A lone phenylalanine, set on a strand among aspartates and glutamates, marks this binding site on a DUF3219 domain-containing protein from Bacillaceae. The binder is an antibody Fv with a heavy chain (HC) and a light chain (LC). All structures and binding outcomes here are computed, not measured.

Target: MPDEIVLDGESITVGSFKHEKIEGFHKISVVFPVTSEEYHRISTLLYKGTFAVFVPELDLSFRGTIQQYFTSITDLYKQGNVGEFTLSLIELKG

Starting design: VH: EVQLVESGGVLVKPGGSLKLSCAASGFTFDDYRMSWVRQTPEKRLEWVATISRLGRHIYYTDDVKGRFTVSRDNARNNLFLQMSHLRSEDTGIYYCSRRVSLRNPGFWGRGTTLTVSS VL: DIQMTQSPTSLSVSVGETVTITCRISENAYKKLAWYQQKEGKSPQLLVYAANKLADGVPSRFSGSGSGTQYSLKINSLQSEDFGNYYCQHYKSMRLTFGGGTKVEIK

Computed backbone of the complex, before any changes:
């Protein structure tokens, strides 16, 4: 099971990973922790909305866009806190 | 049984070029990301580059961008490091390594020594 | 860029002593952290991966621990064959970083 995804060259360690094909298009669904120290970097990255997606363990590459994302913990501004992001990315039609 | 054997390290003058090779055996080579790591005369370990399983994604330390090129030949189980515009700071022992992961413990070759000196 | 600070830089110790080496990382490594031993004249050899898993053939007197931004390698009852250099290394991304190293010498 992959524990890393790469979005526009930025590595994210993931706690869970699912890959599926929806009407021939790649979709990945991931859950990953984010510390308060990482929050700005990760939030800035995700704001781009669309990425060159790479999954090194599967050697899987596609251009994808966020289908949904949300967090399960709201106090990421406090030192030492760990939030959890849930993210799905679906391959863009060319 | 896993083996990584580096070769090609020699004495080169500054500004010179050199290609290092790494021969892999004892494992399924194209299942692994590979890296080049160098050790300075001061014994510091420095990451040089990482190449994905099929060679489609390559990452370099900033210091070597534009001067070094990594490639792999999965049919022949070889990893390469093409170096140009060599500097004295590039002097060291160059190791080929199979990437460490949570499921696949890393493995390092014996190294090959590059000296960049007048 | 991920910064890694390994301490101490060197140790002078006797056989039988317990040694602890630490590695602090500027961001969470998510236990994607390895420890290597390098004896004089040899290449680095993997001791620990995934923060706390011993590589095959490594004596049980070695152990790794830690999480987040701080990790440790412990050598219980150091033996004469254990002196040399020790390095931590993260592998949380395609880009890697090593600690500065710790030289362990016999007093």
């Amino acid at each position: 099971m992959p524990d890393e995804i790469v979005l526009d060259g930025e590595s994210i360690t993931v706690g869970s990973f699912k890959h599926e094909k929806i009407e021939g298009f790649h979709k990945i669904s991931v859950v990953f922790p984010v510390t308060s120290e990482e929050y700005h970097r990760i939030s800035t990255l995700l704001y781009k909305g669309t990425f060159a997606v790479f999954v090194p363990e599967l050697d899987l590459s596609f251009r994808g866009t966020i289908q949904q994302y949300f967090t399960s913990i709201t106090d990421l501004y406090k030192q030492g806190n760990v939030g959890e992001f849930t993210l799905s990315l679906i391959e863009l039609k060319g | 049984e896993v083996q990584l054997v580096e070769s090609g390290g020699v004495l080169v003058k500054p500004g010179g070029s050199l290609k290092l090779s790494c021969a892999a055996s004892g494992f399924t080579f194209d299942d692994y990301r590979m890296s080049w790591v160098r050790q300075t005369p001061e014994k510091r370990l420095e990451w040089v580059a990482t190449i994905s399983r099929l060679g489609r994604h390559i990452y370099y330390t900033d210091d070597v961008k534009g001067r070094f090129t990594v490639s792999r030949d999965n049919a022949r189980n070889n990893l390469f490091l093409q170096m140009s515009h060599l500097r004295s700071e590039d002097t060291g022992i160059y190791y080929c390594s199979r990437r460490v992961s949570l499921r696949n413990p890393g493995f390092w070759g014996r190294g090959t020594t590059l000296t960049v000196s007048s | 860029d991920i910064q890694m600070t390994q301490s101490p830089t060197s140790l002078s110790v006797s056989v039988g002593e317990t040694v602890t080496i630490t590695c602090r990382i500027s961001e969470n490594a998510y236990k994607k952290l390895a420890w290597y031993q390098q004896k004089e004249g040899k290449s680095p050899q993997l001791l620990v991966y995934a923060a706390n898993k011993l590589a095959d053939g490594v004596p049980s007197r070695f152990s790794g621990s830690g999480s987040g931004t701080q990790y440790s390698l412990k050598i219980n009852s150091l033996q004469s064959e254990d002196f040399g250099n020790y390095y931590c290394q993260h592998y949380k991304s395609m880009r890697l970083t090593f600690g500065g190293g710790t030289k362990v010498e016999i007093k």

Numbering is sequential along each chain, not by an antibody scheme, and residues without an HC or LC label belong to the target.

In the starting model, HC Arg33 and HC Arg99 form salt bridges with target Glu4, and CDR-H2 lies against the strand carrying Asp59. LC Met94 and HC His57 cover Phe54, while CDR-L1 reaches Asp3, Thr13 and the helical Glu38. Each design modifies the best so far, called the working design, and is compared with it.

## Design 1: CDR-L3

LC Ser93Arg, applied to the starting design, yields a predicted looser binder. The serine only grazes Glu4 and Ser11, whereas the arginine lies against Val6, Gly9 and Ser11 and adds hydrogen bonds. However, the salt bridges from HC Arg33 to Glu4 and HC Arg56 to Asp59 disappear, suggesting that the long side chain disturbs the fit elsewhere.

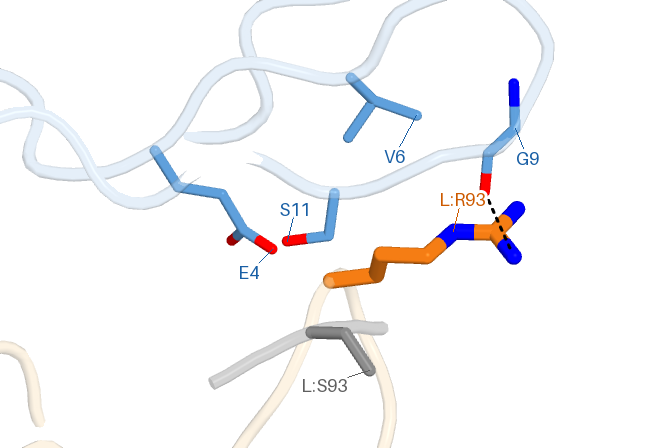
LC Ser93Arg beside target Glu4, Val6, Gly9 and Ser11, with the old side chain gray, the new one orange and target residues blue. These views use one predicted model apiece and draw its polar contacts as dashes; some don't hold up in repeat predictions, and the text doesn't count them.

## Design 2: CDR-H2

With HC Leu54Phe in place, predicted binding stays about level. Both side chains rest against Asp59, and the larger ring finds no additional partner. The leucine stays.

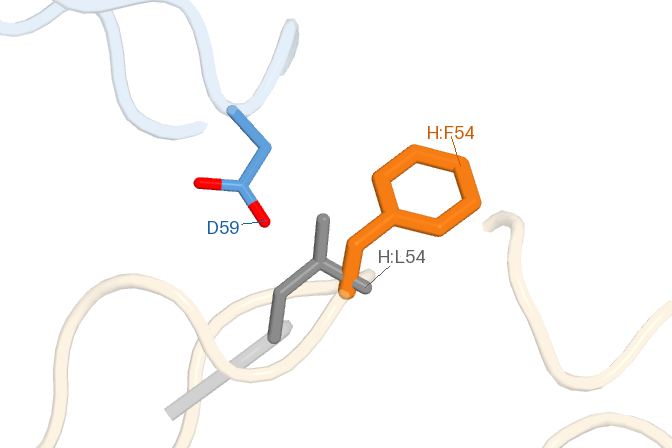
HC Leu54Phe beside target Asp59.

## Design 3: CDR-L3

On this prediction, LC Lys92His would make binding weaker. The lysine forms a salt bridge with Glu38, despite lying near Arg41, while the shorter, mostly neutral histidine touches Ser11 instead. Salt bridges from LC Lys32 to Asp3 and HC Arg56 to Asp59 also go, so poorer charge pairing may contribute.

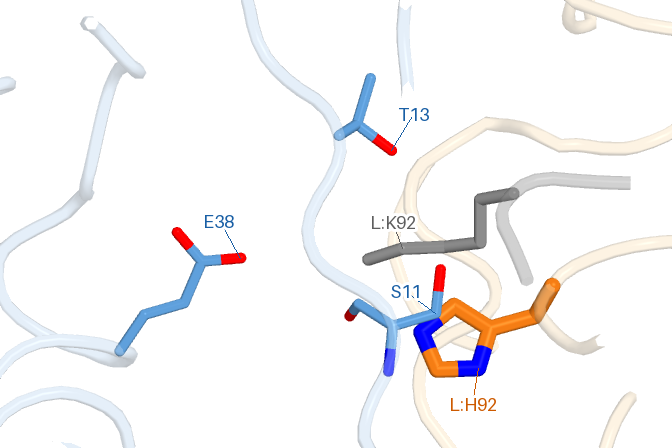
LC Lys92His with target Ser11, Thr13 and Glu38.

## Design 4: CDR-H2, H3 and L1

HC Arg56Ile, HC Arg103Tyr and LC Tyr30Gln together yield a far looser binder in the prediction. The original residues respectively pair with Asp59, hydrogen-bond to the Met1 backbone and cover Thr13, Pro33 and Glu38. The variant cannot be placed reliably on the target, so its contacts are unknown and no single replacement can be blamed.

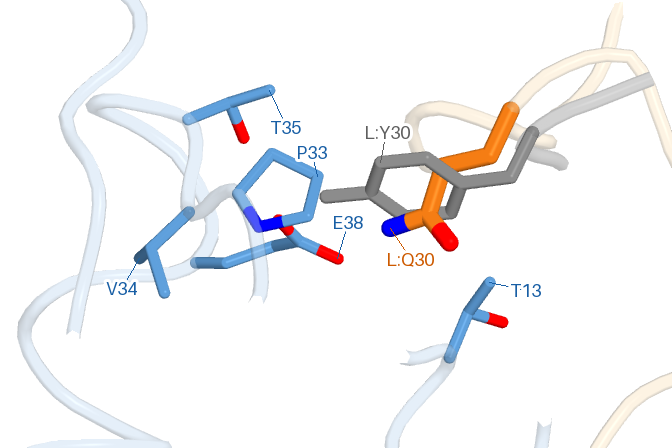
LC Tyr30Gln, laid onto the working design's pose, with target Thr13, Pro33 and Glu38.

## Design 5: CDR-H2, H3 and L3

With HC Arg53Met, HC Arg103Gln and LC Ser93Trp in place, predicted binding falls sharply. Two arginines that bond to the backbone at Glu57 and Met1 are removed, and a bulky ring replaces a small residue near Glu4. Lost bonds or crowding could be responsible, but the modelled complex is too uncertain to say.

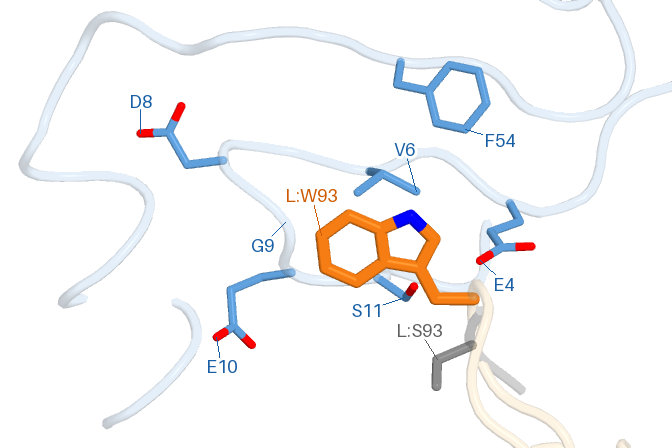
LC Ser93Trp, superimposed on the working design's pose, near target Glu4, Val6, Ser11 and Phe54.

## Design 6: CDR-L1 and L3

On this prediction, LC Glu27Tyr, LC Lys92Pro and LC Ser93Pro would make binding weaker. Removing the glutamate should ease repulsion from Glu38, but that residue also loses its lysine partner. Consecutive prolines may distort CDR-L3 as well, although no dependable pose is available to show it.

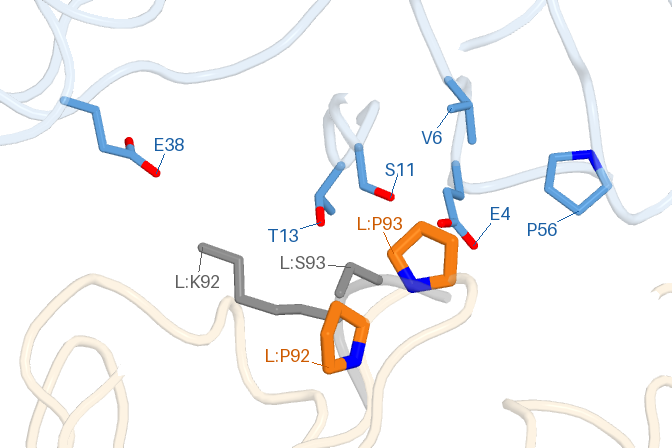
LC Lys92Pro and LC Ser93Pro, laid onto the working design's pose, near target Glu4, Ser11 and Glu38.

## Design 7: CDR-H3 and L3

HC Arg99Asn, HC Arg103Gln and LC Lys92Asn yield a predicted looser binder. Neutral amides replace the positive groups that meet Glu4, the Met1 backbone and Glu38. Shedding three charges at once plausibly reduces attraction to this acidic surface, though the new contacts cannot be assigned with confidence.

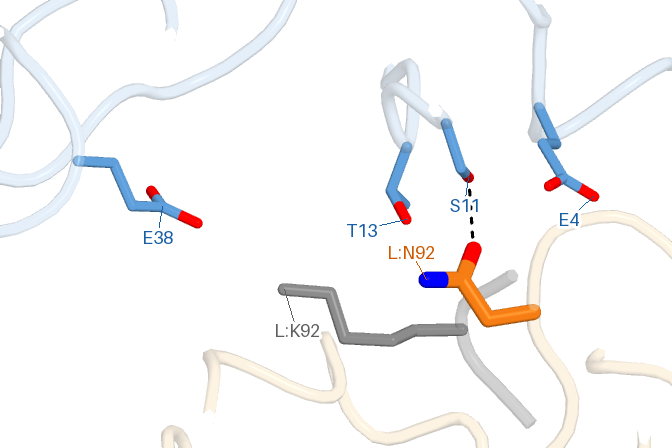
LC Lys92Asn with target Glu4, Ser11, Thr13 and Glu38.

## Design 8: CDR-H1 and L3

With HC Arg33Ile, LC Ser93Ala and LC Leu96Ser in place, predicted binding rises, and this becomes the working design. The isoleucine gives up salt bridges to Glu4 and Glu57 but still meets Pro56, whose nonpolar ring suits it. LC Ala93 gains a hydrogen bond from its backbone to Glu4, while LC position 96 has no steady contact before or after.

Around Asp59, backbone hydrogen bonds involving HC Leu54 and HC Arg56 replace the latter's salt bridge. That shift also occurs in designs 1 and 3, so it cannot alone explain the gain, which belongs to the three replacements as a set.

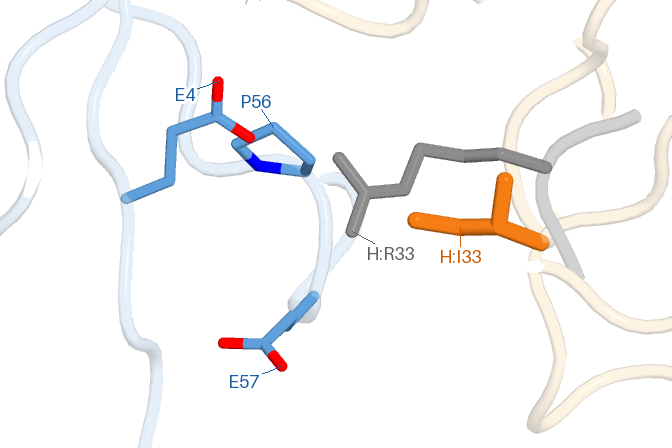
HC Arg33Ile with target Glu4, Pro56 and Glu57.

## Design 9: CDR-H2 and H3

On this prediction, HC Leu54Val, HC Tyr59Glu and HC Leu102Val would make binding weaker. The valines preserve the leucines' packing and backbone hydrogen bonds at Asp59 and Asp3, and the glutamate loses only a glancing contact with Phe54. Contacts therefore explain little, though added negative charge may be unwelcome near an acidic target.

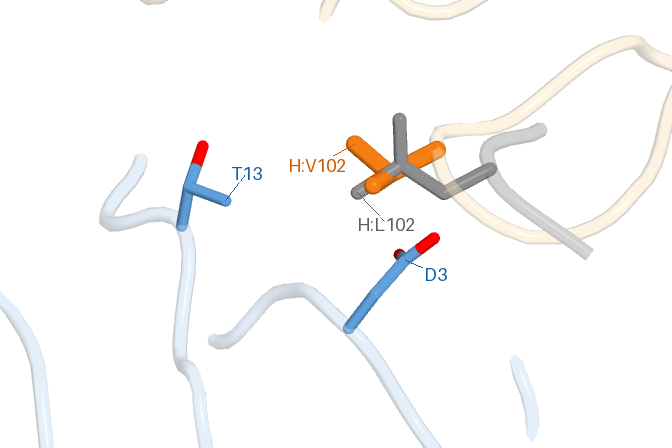
HC Leu102Val beside target Asp3 and Thr13.

## Design 10: CDR-H2, L1 and L3

HC Gly55Arg, LC Tyr30Leu and LC Lys92Arg yield a looser binder in the model. The leucine keeps the tyrosine's contact with Thr13 but no longer reaches Glu38. LC Lys92 rests on Ser11 in the working design, as does its replacement, and HC position 55 only brushes Asp59 either way. Lost aromatic packing is one possible cost, and the loss of a flexible glycine is another.

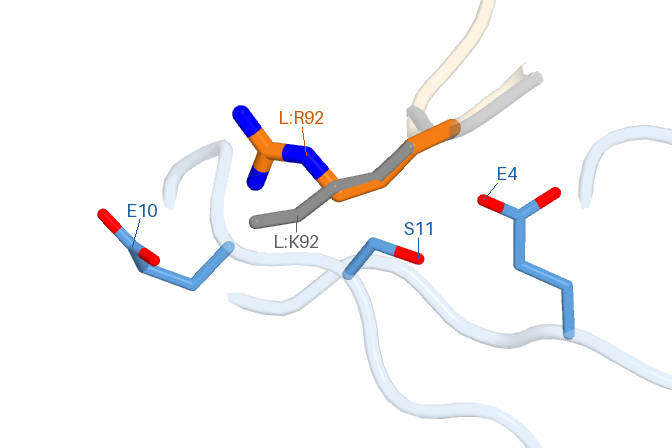
LC Lys92Arg with target Glu4, Glu10 and Ser11.

## Design 11: CDR-H3, L1 and L3

With HC Leu102Tyr, LC Asn28Leu and LC Tyr91Glu in place, predicted binding stays roughly level. HC position 102 loses its packing and backbone hydrogen bond at Asp3, and LC position 91 loses a faint contact there. Meanwhile LC Leu28 settles against Glu38, which the asparagine hardly reaches. These effects may cancel, and none of the replacements is kept.

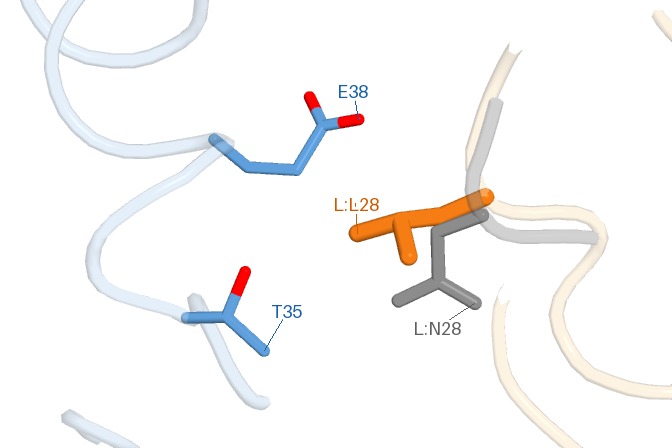
LC Asn28Leu beside target Thr35 and Glu38.

## Design 12: CDR-H3, L1 and L3

On this prediction, HC Val100Pro, LC Lys32Arg and LC Tyr91Phe would make binding stronger, and all three enter the working design. The lysine pairs with Glu4 and hydrogen-bonds to Thr13. The arginine does both and adds a salt bridge to Asp3 and a hydrogen bond to its backbone, as suits a broad guanidinium group between adjacent acids.

Neither the proline nor the phenylalanine touches the target steadily. The arginine is thus the most visible explanation, but its companions may help by shaping their loops.

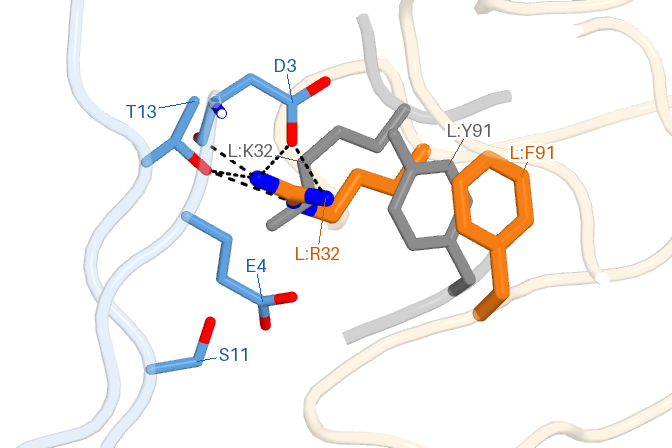
LC Lys32Arg and LC Tyr91Phe with target Asp3, Glu4, Ser11 and Thr13.

## Design 13: CDR-H3, L1 and L3

HC Leu102Phe, LC Tyr30Arg and LC Ala93Phe yield a binder predicted to be far looser. HC Phe102 keeps the contacts with Asp3. LC Arg30 trades packing on Thr13 and Glu38 for a salt bridge to Glu38, but approaches the like charge of Arg41. LC Phe93 adds contact with Val6 and Phe54, while HC His57 loses its hydrogen bond to Ser61. Repulsion or crowding may outweigh the added contacts.

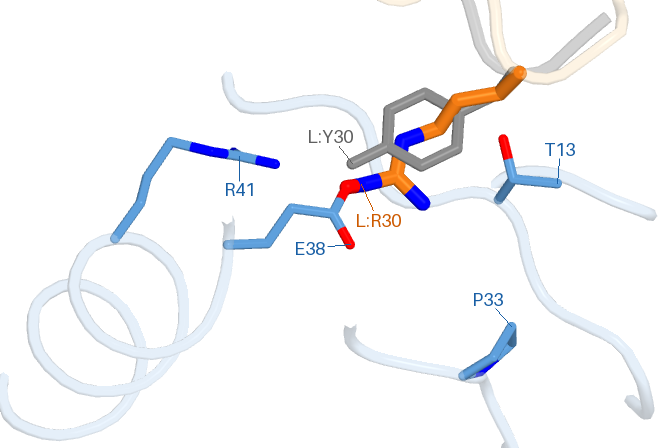
LC Tyr30Arg with target Thr13, Pro33, Glu38 and Arg41.

## Design 14: CDR-L1

With LC Lys31Asn in place, predicted binding is essentially unchanged, and the lysine stays. Neither side chain has a steady target contact. The bond from HC His57 to Ser61 disappears here too, suggesting that it matters little.

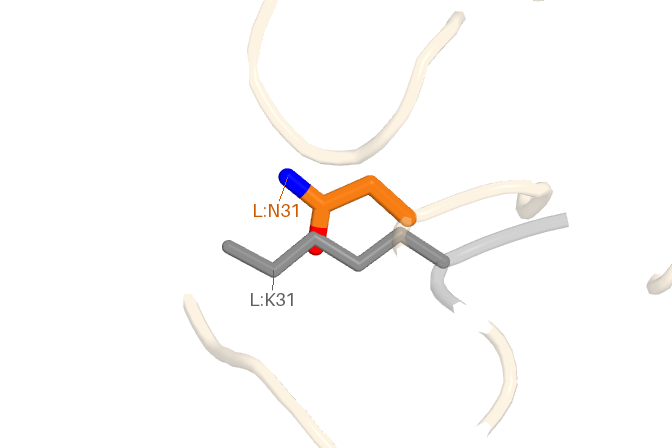
LC Lys31Asn, with no target residue close enough to be drawn.

## Design 15: CDR-H2 and H3

On this prediction, HC Ser52Val, HC Arg53Lys and HC Ser101Glu would make binding much weaker. Valine lacks the hydroxyl with which serine can bond to Asp59, and lysine may not reproduce the arginine's bond to the Glu57 backbone. The glutamate brings negative charge near Asp3 and Glu57. Without a trustworthy pose, these remain possible causes only.

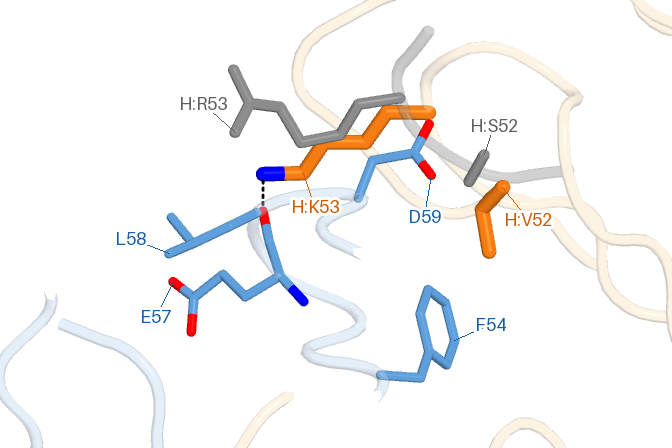
HC Ser52Val and HC Arg53Lys with target Phe54, Glu57, Leu58 and Asp59.

## Design 16: CDR-H3

HC Arg99Met, applied to the working design, yields a predicted tighter binder and is carried forward. The salt bridge to Glu4 goes, the methionine makes no steady target contact, and LC Arg32 and HC His57 lose hydrogen bonds, so the contacts do not explain the gain.

Perhaps, with LC Arg32 already serving Glu4, a second arginine costs more to strip of water than it returns. Design 7 also removes this arginine, but in a different background and alongside two other charges.

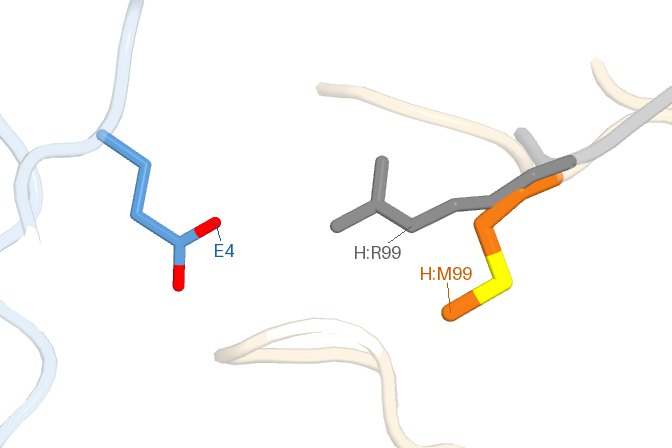
HC Arg99Met near target Glu4.

## Design 17: CDR-H2

With HC Arg53Tyr in place, predicted binding falls steeply. The tyrosine still bonds to the Glu57 backbone and lies against Glu57, Leu58 and Asp59, but the backbone hydrogen bond to Asp59 is lost, along with the positive charge. Since the designs with methionine or lysine here also fare badly, arginine's shape and charge may both matter.

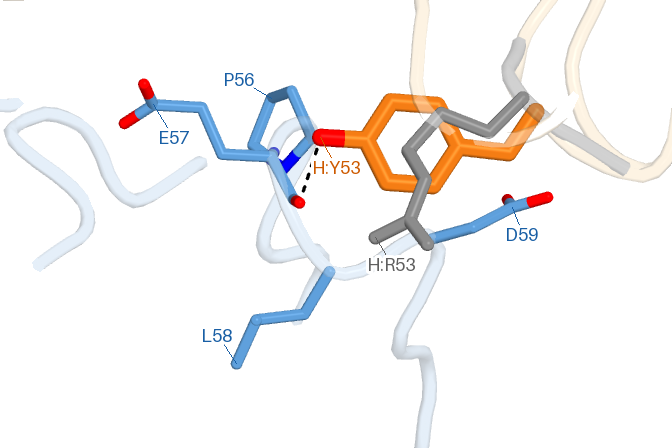
HC Arg53Tyr with target Pro56, Glu57, Leu58 and Asp59.

## What the predictions favor

Design 16 is the best overall, with predicted binding far stronger than at the start and an interface modelled with moderate confidence. It carries HC Arg33Ile, HC Arg99Met, HC Val100Pro, LC Lys32Arg, LC Tyr91Phe, LC Ser93Ala and LC Leu96Ser.

Final design: VH: EVQLVESGGVLVKPGGSLKLSCAASGFTFDDYIMSWVRQTPEKRLEWVATISRLGRHIYYTDDVKGRFTVSRDNARNNLFLQMSHLRSEDTGIYYCSRMPSLRNPGFWGRGTTLTVSS VL: DIQMTQSPTSLSVSVGETVTITCRISENAYKRLAWYQQKEGKSPQLLVYAANKLADGVPSRFSGSGSGTQYSLKINSLQSEDFGNYYCQHFKAMRSTFGGGTKVEIK

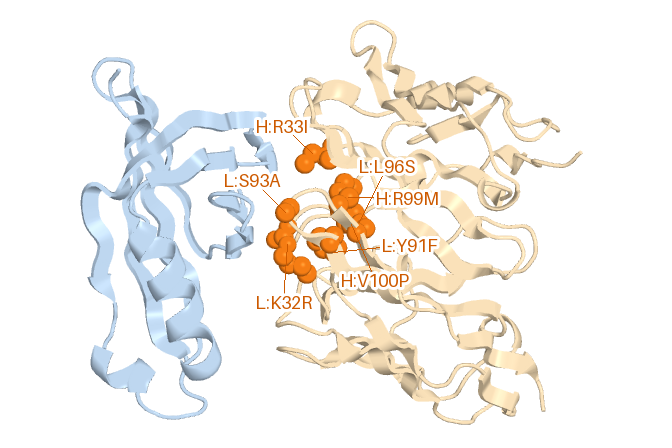
The final complex, with the target pale blue, the binder pale orange and side chains that differ from the start as orange spheres.

The predictions favor selectively placed arginines: LC Arg32 between Asp3 and Glu4, and HC Arg53 beside Glu57 and Asp59. Not every salt bridge is worth keeping, since the best design has nonpolar residues at HC positions 33 and 99. Hydrogen bonds carry much of the remaining interface, with HC Ser52 and its CDR-H2 neighbors surrounding Asp59, and HC Leu102 and HC Arg103 holding Asp3 and Met1.

For packing, the favored design has HC Ile33 on Pro56, LC Met94 and HC His57 on Phe54, and LC Tyr30 across Thr13 and Glu38. It keeps lysine at LC position 92 and a small residue at LC position 93, whose backbone meets Glu4.

Single replacements argue against HC Tyr53, LC His92 and LC Arg93. Combined replacements suggest, less firmly, avoiding other bulky residues at LC position 93, the loss of LC Tyr30 or HC Arg103, and new heavy-chain glutamates facing this acidic site.